# Minibinder design review: biotin carboxyl carrier protein

The target is the biotin carboxyl carrier protein subunit of acetyl-CoA carboxylase, from Bacillota.

Target sequence: MRKFIVTINGNDYEVGVEEIGAEERVVNTIAAAPVAAAPAQQAAPAAAVNGEKILSPFPGLIKKLLVAEGSAVKKDQPILVLEAMKMDNDITAPCDGKVSFKTAVGNNVETNAVLAIIG

Starting binder sequence: SPPPGYVDFNVEVRPLDKNGEPIKGKVAVFTVPVPKKVAESMTDKQYRIFARMMAREGERILAQ

This is the structural model for those sequences.
């Protein structure tokens, strides 16, 4: 884990950048393990009722889509590049699922705009 | 100077050693243009996201 002090306009923030390559599965490890054997009732009772919305953290420009519409993606997989504040930011999937994009390359998006749904 | 509708944020990134102390001689200092409306309404959560983005950018600068 790499730690930094970031000062923004005189205010200090202690942040850490950690490599995620460990075996630790966040919250969805439990959901993936028990019913990964293709539950007969599908995933409807698994809390992924309406899909997971991926919201833009900042206004920016959609620079690139990294996966095709309808692709199966894994948690933490980069799915698109957002240029915000002159920096390219990889937007990652918050969970496993199929991606449905709600934006396109060249679009300007606002904070909290829905970029995609993972369902 | 920043584009119209933007403000500059002054950013300083200092990597920390094992003891939690800033590493001497390693600091990235830069400005980031931020949309004025965003700057006026940033929540604590957005500041934490922004700070992590700045840490990555500062690390990239220091690696050059």
């Amino acid at each position: 884990m790499r730690k930094f002090i970031v000062t923004i306009n005189g205010n200090d923030y202690e942040v850490g950048v950690e490599e995620i390559g460990a075996e630790e599965r966040v919250v969805n490890t439990i959901a993936a393990a028990p019913v990964a054997a293709a539950p007969a009732q599908q995933a409807a009772p698994a809390a992924a009722v309406n899909g997971e919305k991926i919201l833009s953290p900042f206004p920016g420009l959609i620079k690139k889509l990294l996966v095709a519409e309808g692709s199966a993606v894994k948690k933490d997989q980069p799915i698109l590049v957002l240029e915000a504040m002159k920096m390219d930011n990889d937007i990652t999937a918050p969970c496993d699922g199929k991606v449905s994009f709600k934006t396109a390359v060249g679009n300007n998006v606002e904070t909290n705009a829905v970029l995609a749904i993972i369902g | 100077s920043p584009p119209p509708g933007y403000v500059d944020f002054n950013v300083e990134v200092r990597p920390l050693d094992k003891n939690g102390e800033p590493i001497k001689g390693k600091v990235a200092v830069f400005t980031v243009p931020v949309p004025k409306k965003v700057a006026e309404s940033m929540t604590d959560k957005q500041y934490r996201i922004f700070a992590r983005m700045m840490a990555r950018e500062g690390e990239r600068i220091l690696a050059q």

Every structure and binding effect described here is predicted by computation, not measured.

## 1. E12K/M53I

This variant is predicted to bind worse than the starting design, which remains the working design. Binder position 12, in the first strand, keeps its backbone hydrogen bond to target T7 despite the charge reversal. In the second helix, I53 gives up methionine's packing on target F58 and M85 and meets the polar N89 instead. The lost hydrophobic contact is the likelier cause, though neither swap is tested alone.

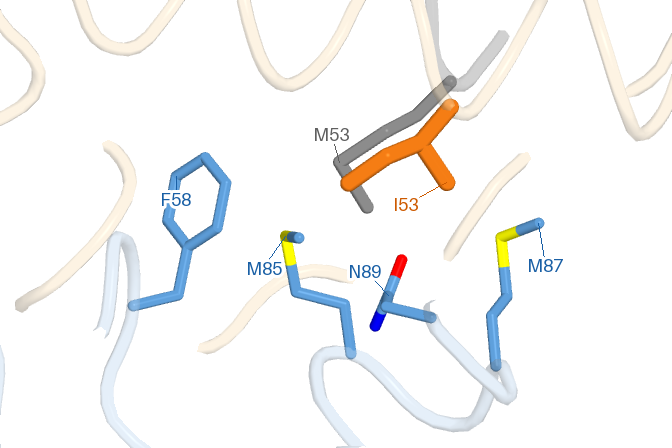
M53I beside target F58, M85, M87 and N89, with the old side chain gray, the new one orange and target residues blue. The close-ups each come from a single predicted structure, whose polar contacts are dashed; the text counts only contacts that most of the models share.

## 2. E57K

The predicted effect of E57K is neutral, and it is not kept. Glutamate and lysine both lie against target M87 from the binder's second helix, which suggests that this contact uses the side chain's carbon stem more than its charge.

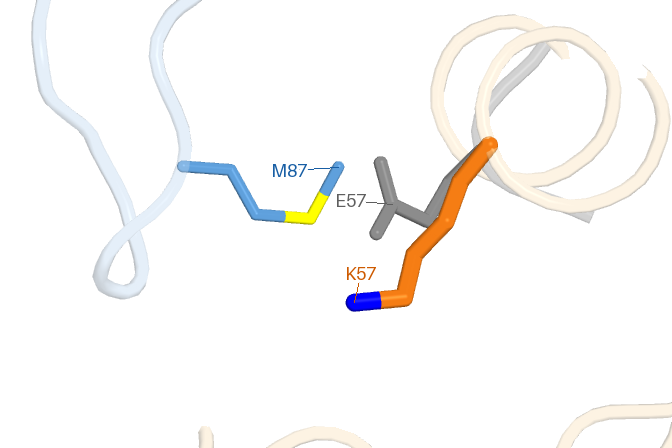
E57K next to target M87.

## 3. R52K

With R52K, predicted binding is about the same, so the working design stands. In the second helix, arginine only grazes target V15 and G16, while lysine rests on V15. The swap preserves the positive charge, and the closer contact brings no evident gain.

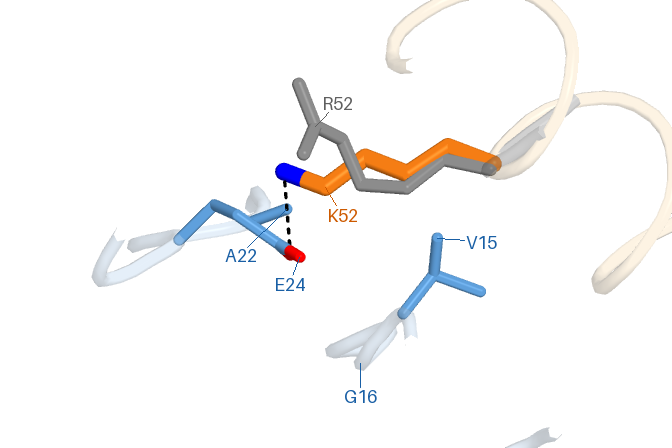
R52K with target V15, G16, A22 and E24.

## 4. F9Y

F9Y is predicted to bind about as well as the working design and is set aside. Either ring, projecting from the binder's first strand, covers target I8 and N9. The added hydroxyl appears to be tolerated without contributing anything.

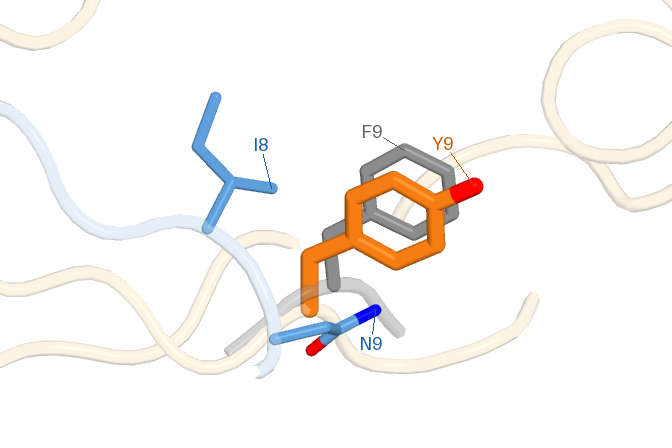
F9Y against target I8 and N9.

## 5. V13A

Predicted binding hardly changes with V13A, and valine stays. From the first strand, valine sits on target F4 and V6, whereas alanine only brushes those residues and I5. Binder Y47 also loses touch with target I8. This packing seems dispensable, perhaps because the neighboring backbone hydrogen bonds hold the strand in place.

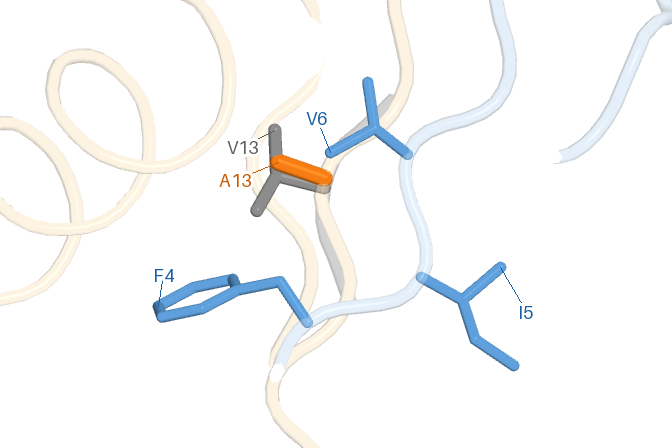
V13A near target F4, I5 and V6.

## 6. F50L/R52K/E57K

This variant is predicted to bind better and becomes the working design. All three swaps are in the second helix. L50 reaches the same hydrophobic target residues as phenylalanine did: I8, F58 and M85. K52, like arginine, just skims target V15 and G16. K57 stays on target M87 and adds a hydrogen bond to the backbone of D88.

Elsewhere, binder V11 gains contact with target I8 and binder R48 with target Y13, while binder E59 stops packing on target R2. Each lysine swap is neutral alone, so the gain could come from leucine or from the combination; F50L is not isolated.

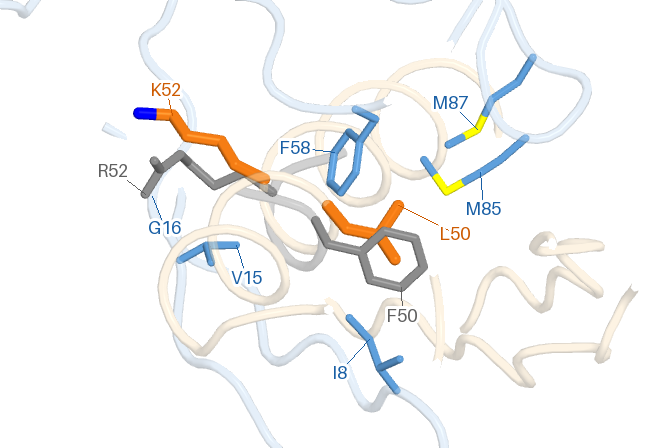
F50L and R52K among target I8, V15, G16, F58, M85 and M87.

## 7. L16F/A55I/K57E

The predicted effect is negative, and the swaps are dropped. The binder shifts on the target. L16, in its first strand, makes a backbone hydrogen bond to target K3 and packs on K3, F4, I5 and E14; F16 instead bonds to target D12 and lies on D12 and E14. In the second helix, A55 rests on target F4, but I55 meets V6, I8, Y13 and V15. E57 keeps target M87 without lysine's bond to D88.

Binder N10 loses its backbone pairing with target N9, and binder D8 pairs with target I20. The added bulk at 16 or 55 may disfavor the original strand alignment.

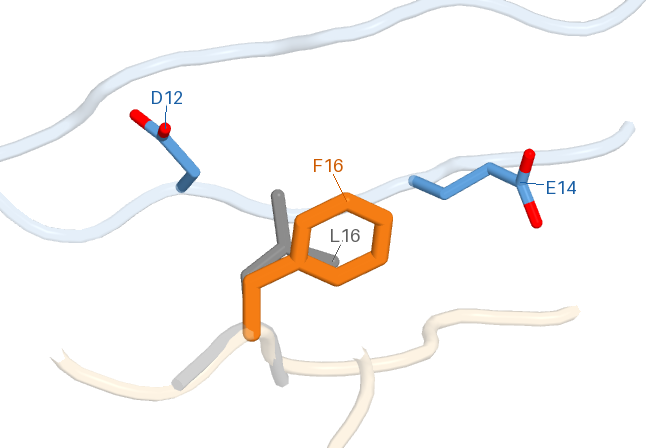
L16F with target D12 and E14, the old binder laid onto the new pose.

## 8. A51F

A51F is predicted to bind worse and is not carried forward. Alanine in the second helix fits against target V6 and Y13, while phenylalanine extends to I8, Y13 and V15. Binder P35, M53 and M54 gain contacts, but the first strand loses some: binder F9 with target N9, binder V11 with target I8, and binder V13 with target V6. The ring probably crowds a spot sized for a methyl group and disturbs the adjacent strand.

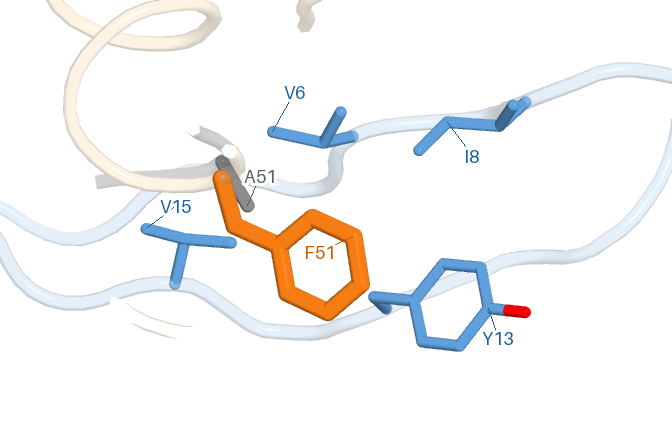
A51F amid target V6, I8, Y13 and V15.

## 9. P33A/E59P

The predicted effect of this pair is negligible, and neither swap is retained. In the second strand, P33 leans on target K86, whereas alanine makes only glancing contact with M85 and K86. Proline at binder position 59, late in the second helix, keeps the packing on target F4 but loses glutamate's salt bridge to R2. That bridge appears inessential, unless the swaps offset each other.

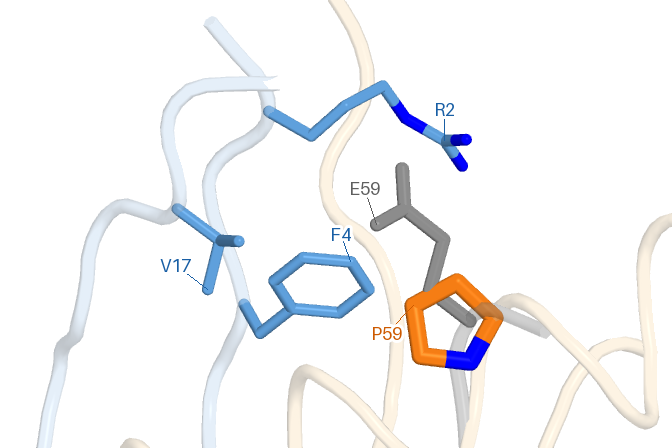
E59P beside target R2, F4 and V17.

## 10. I49F

I49F leaves predicted binding essentially unchanged, so isoleucine stays. From the second helix, isoleucine touches target P57, and phenylalanine extends that contact to F58, N89 and I91. Binder M53, however, leaves target F58 and picks up D90. The ring may simply replace packing that its neighbor supplied.

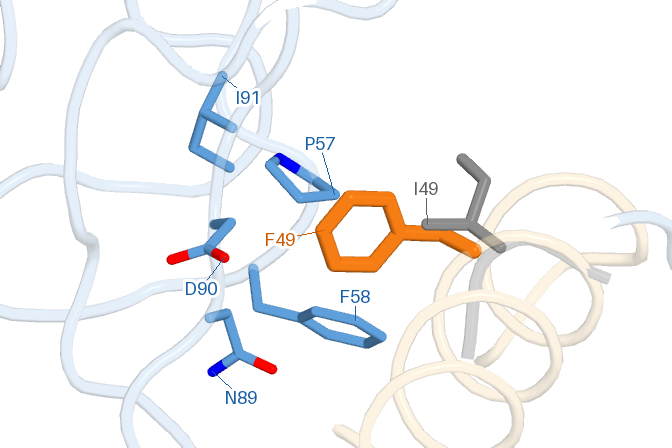
I49F with target P57, F58, N89, D90 and I91.

## 11. V32A/K52P

This variant is predicted to bind far worse and is discarded. It yields no reliable pose, so its contacts cannot be read. In the working design, V32 in the second strand packs on target M85, and K52 lightly touches target V15 and G16. Proline lacks the amide hydrogen needed in mid-helix, making damage to the second helix a plausible cause, although trimming V32 may also contribute.

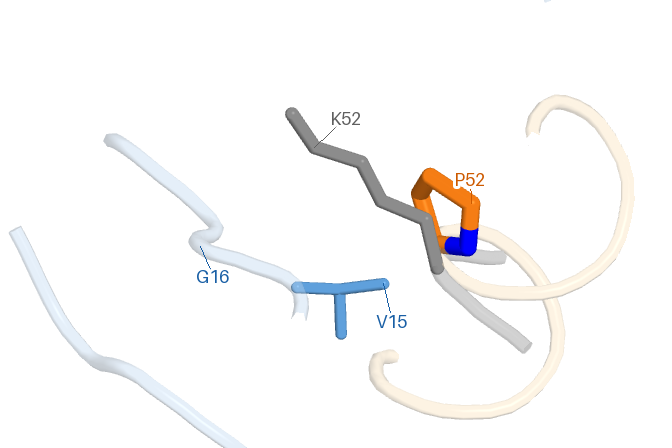
K52P near target V15 and G16.

## 12. D8E/F9A/P35V

The predicted effect is strongly negative, and the working design is unchanged. In the first strand, either acid at position 8 only skirts target N9, while A9 loses most of phenylalanine's contact with target I8 and N9. In the second strand, V35 does not maintain proline's faint contact with target M85. Binder Q46 also stops packing on target F58. Removing the ring is the most visible loss and fits the tolerance of F9Y, but the other swaps may share responsibility.

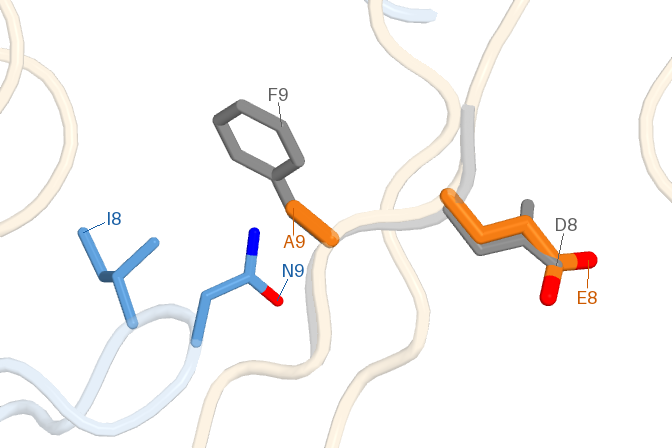
F9A and D8E by target I8 and N9.

## 13. V11L/A51M/E59I

Together these swaps are predicted to bind worse, and none is kept. The pose moves, taking first-strand position 11 from target I8 to V17. In the second helix, position 51 goes from target V6 and Y13 to F4 and V17, and position 59 trades target F4 and the R2 salt bridge for I8 and Y13.

As in variant 7, binder N10 loses its pairing with target N9 and binder D8 pairs with target I20. Crowding at 51 would agree with A51F, though this variant cannot establish it.

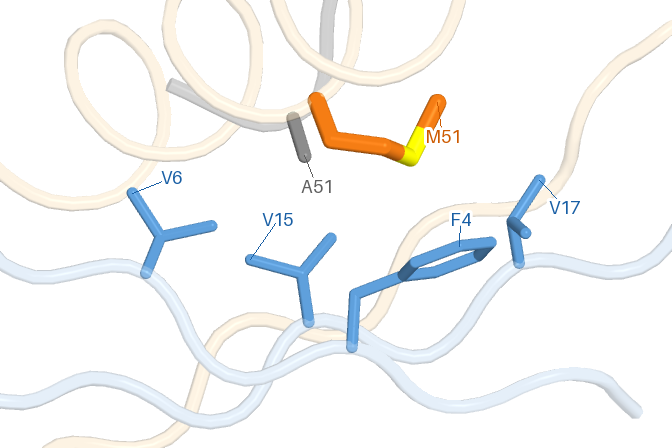
A51M with target F4, V6, V15 and V17, the old binder laid onto the new pose.

## 14. V13Y/E59K

The predicted effect of V13Y/E59K is negative, so the working design holds. Tyrosine in the first strand keeps valine's contact with target F4 but not V6. K59, in the second helix, has no lasting hold on the target, losing both F4 and the R2 salt bridge. Binder V11, L16 and R56 also lose packing on target I8, E14 and V17, respectively.

Since variants 5 and 9 tolerate lost contacts at these positions, the trouble may be what is added: tyrosine's bulk, or a positive charge near target R2.

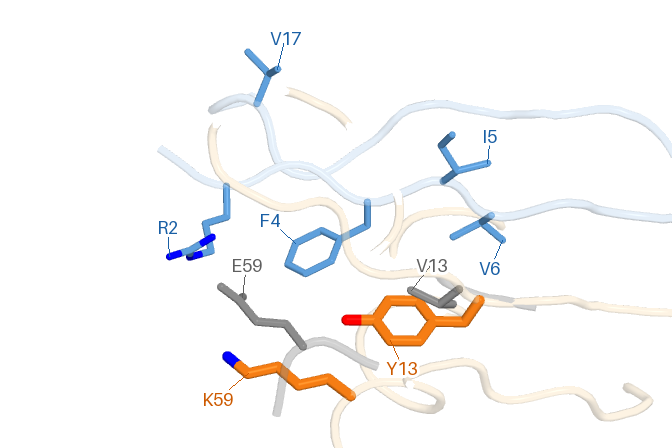
V13Y and E59K around target R2, F4, I5, V6 and V17.

## 15. F9H/L16Y/Q46V

This combination is predicted to bind much worse and is left behind. No trustworthy pose emerges, so only the old contacts offer clues. In the first strand, F9 covers target I8 and N9, and L16 pairs with target K3 while packing around it. In the second helix, Q46 lies on target F58 and hydrogen-bonds to the backbone of P57, a bond valine's side chain cannot make. Several anchors change at once, and their shares cannot be separated.

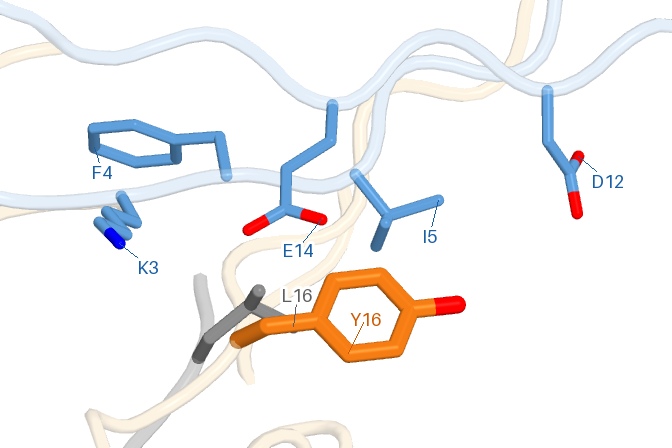
L16Y with target K3, F4, I5, D12 and E14, the variant laid onto the earlier design's pose.

## 16. P3E

P3E is predicted to bind better, and the working design takes it on. Proline in the binder's N-terminal loop has no consistent contact with the target. Glutamate packs against target K86 and forms a salt bridge with it. The gain belongs to this swap alone, and pairing opposite charges without displacing an existing contact is a likely explanation.

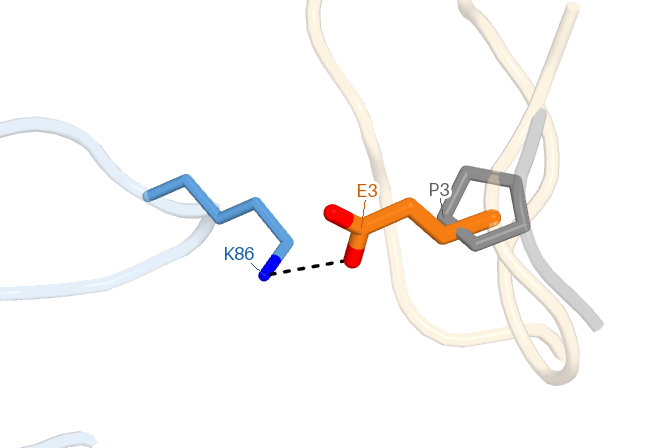
P3E next to target K86.

## 17. L50F/M54A

The predicted effect is positive, and both second-helix swaps are carried forward. Restored F50 keeps leucine's contacts with target I8, F58 and M85 and also reaches M87. M54 packs on target M87, whereas A54 only grazes V6 and M87. Because positions 50 and 54 are one helical turn apart, alanine may make room for the ring, though neither swap is isolated.

Binder P35, I49 and K52 gain packing on target M85, F58 and V15, respectively. Binder V32 loses target M85, and binder P33 loses target K86. The salt bridge from binder E3 to target K86 also disappears, so the improvement does not rest on it.

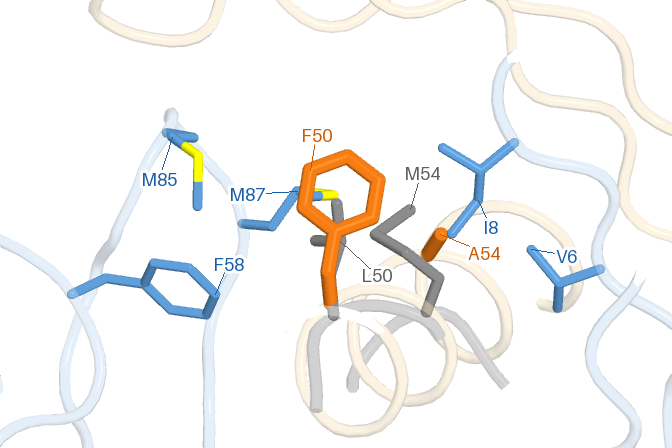
L50F and M54A among target V6, I8, F58, M85 and M87.

## The resulting design

Variant 17 is the best overall. It differs from the start by P3E/R52K/M54A/E57K and is predicted to bind far better, with a confidently modelled interface.

Final binder sequence: SPEPGYVDFNVEVRPLDKNGEPIKGKVAVFTVPVPKKVAESMTDKQYRIFAKMAARKGERILAQ

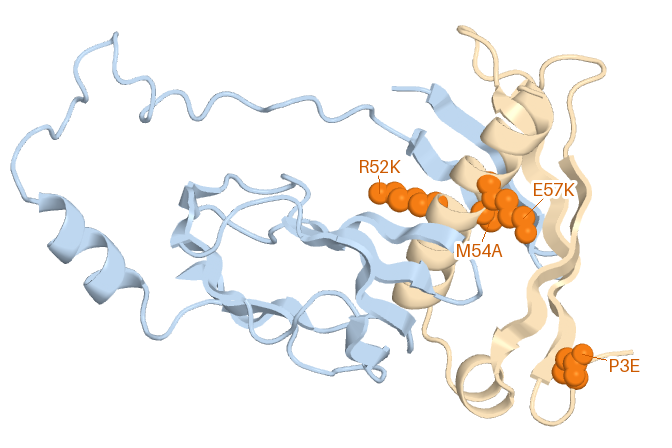
The whole final complex, with the target pale blue, the binder pale orange and side chains that differ from the start as orange spheres.

## What this target wants

The predictions favor a binder strand paired along the target's first strand, with backbone hydrogen bonds from binder N10, E12, R14 and L16 to target N9, T7, I5 and K3. An aromatic ring at binder position 9 suits target I8, and leucine at 16 suits the surface around target F4 and I5.

They also favor hydrophobic cover for target F58, M85 and M87, supplied by binder V32, V34, P35, V38, M42, I49, F50 and M53, with Q46 bonding to the backbone of target P57. Binder F50 spans this patch and target I8, and fares best alongside alanine at 54. Alanines at binder 51 and 55 fit close against target V6, Y13 and F4.

At the edges, the predictions favor glutamate at binder position 3, although its bridge to target K86 does not persist. Lysines at binder 52 and 57 are compatible but neutral individually. In the final model, binder R56 forms a salt bridge with target D90, and binder E59 with target R2.

The clearest thing to avoid is a large side chain at binder position 51. Evidence from combined swaps also argues against aromatic bulk at 13 or 16, removing the ring at 9, proline at 52, isoleucine at 53 and lysine at 59. Above all, the predictions favor side chains that fill the interface while leaving the strand pairing in register.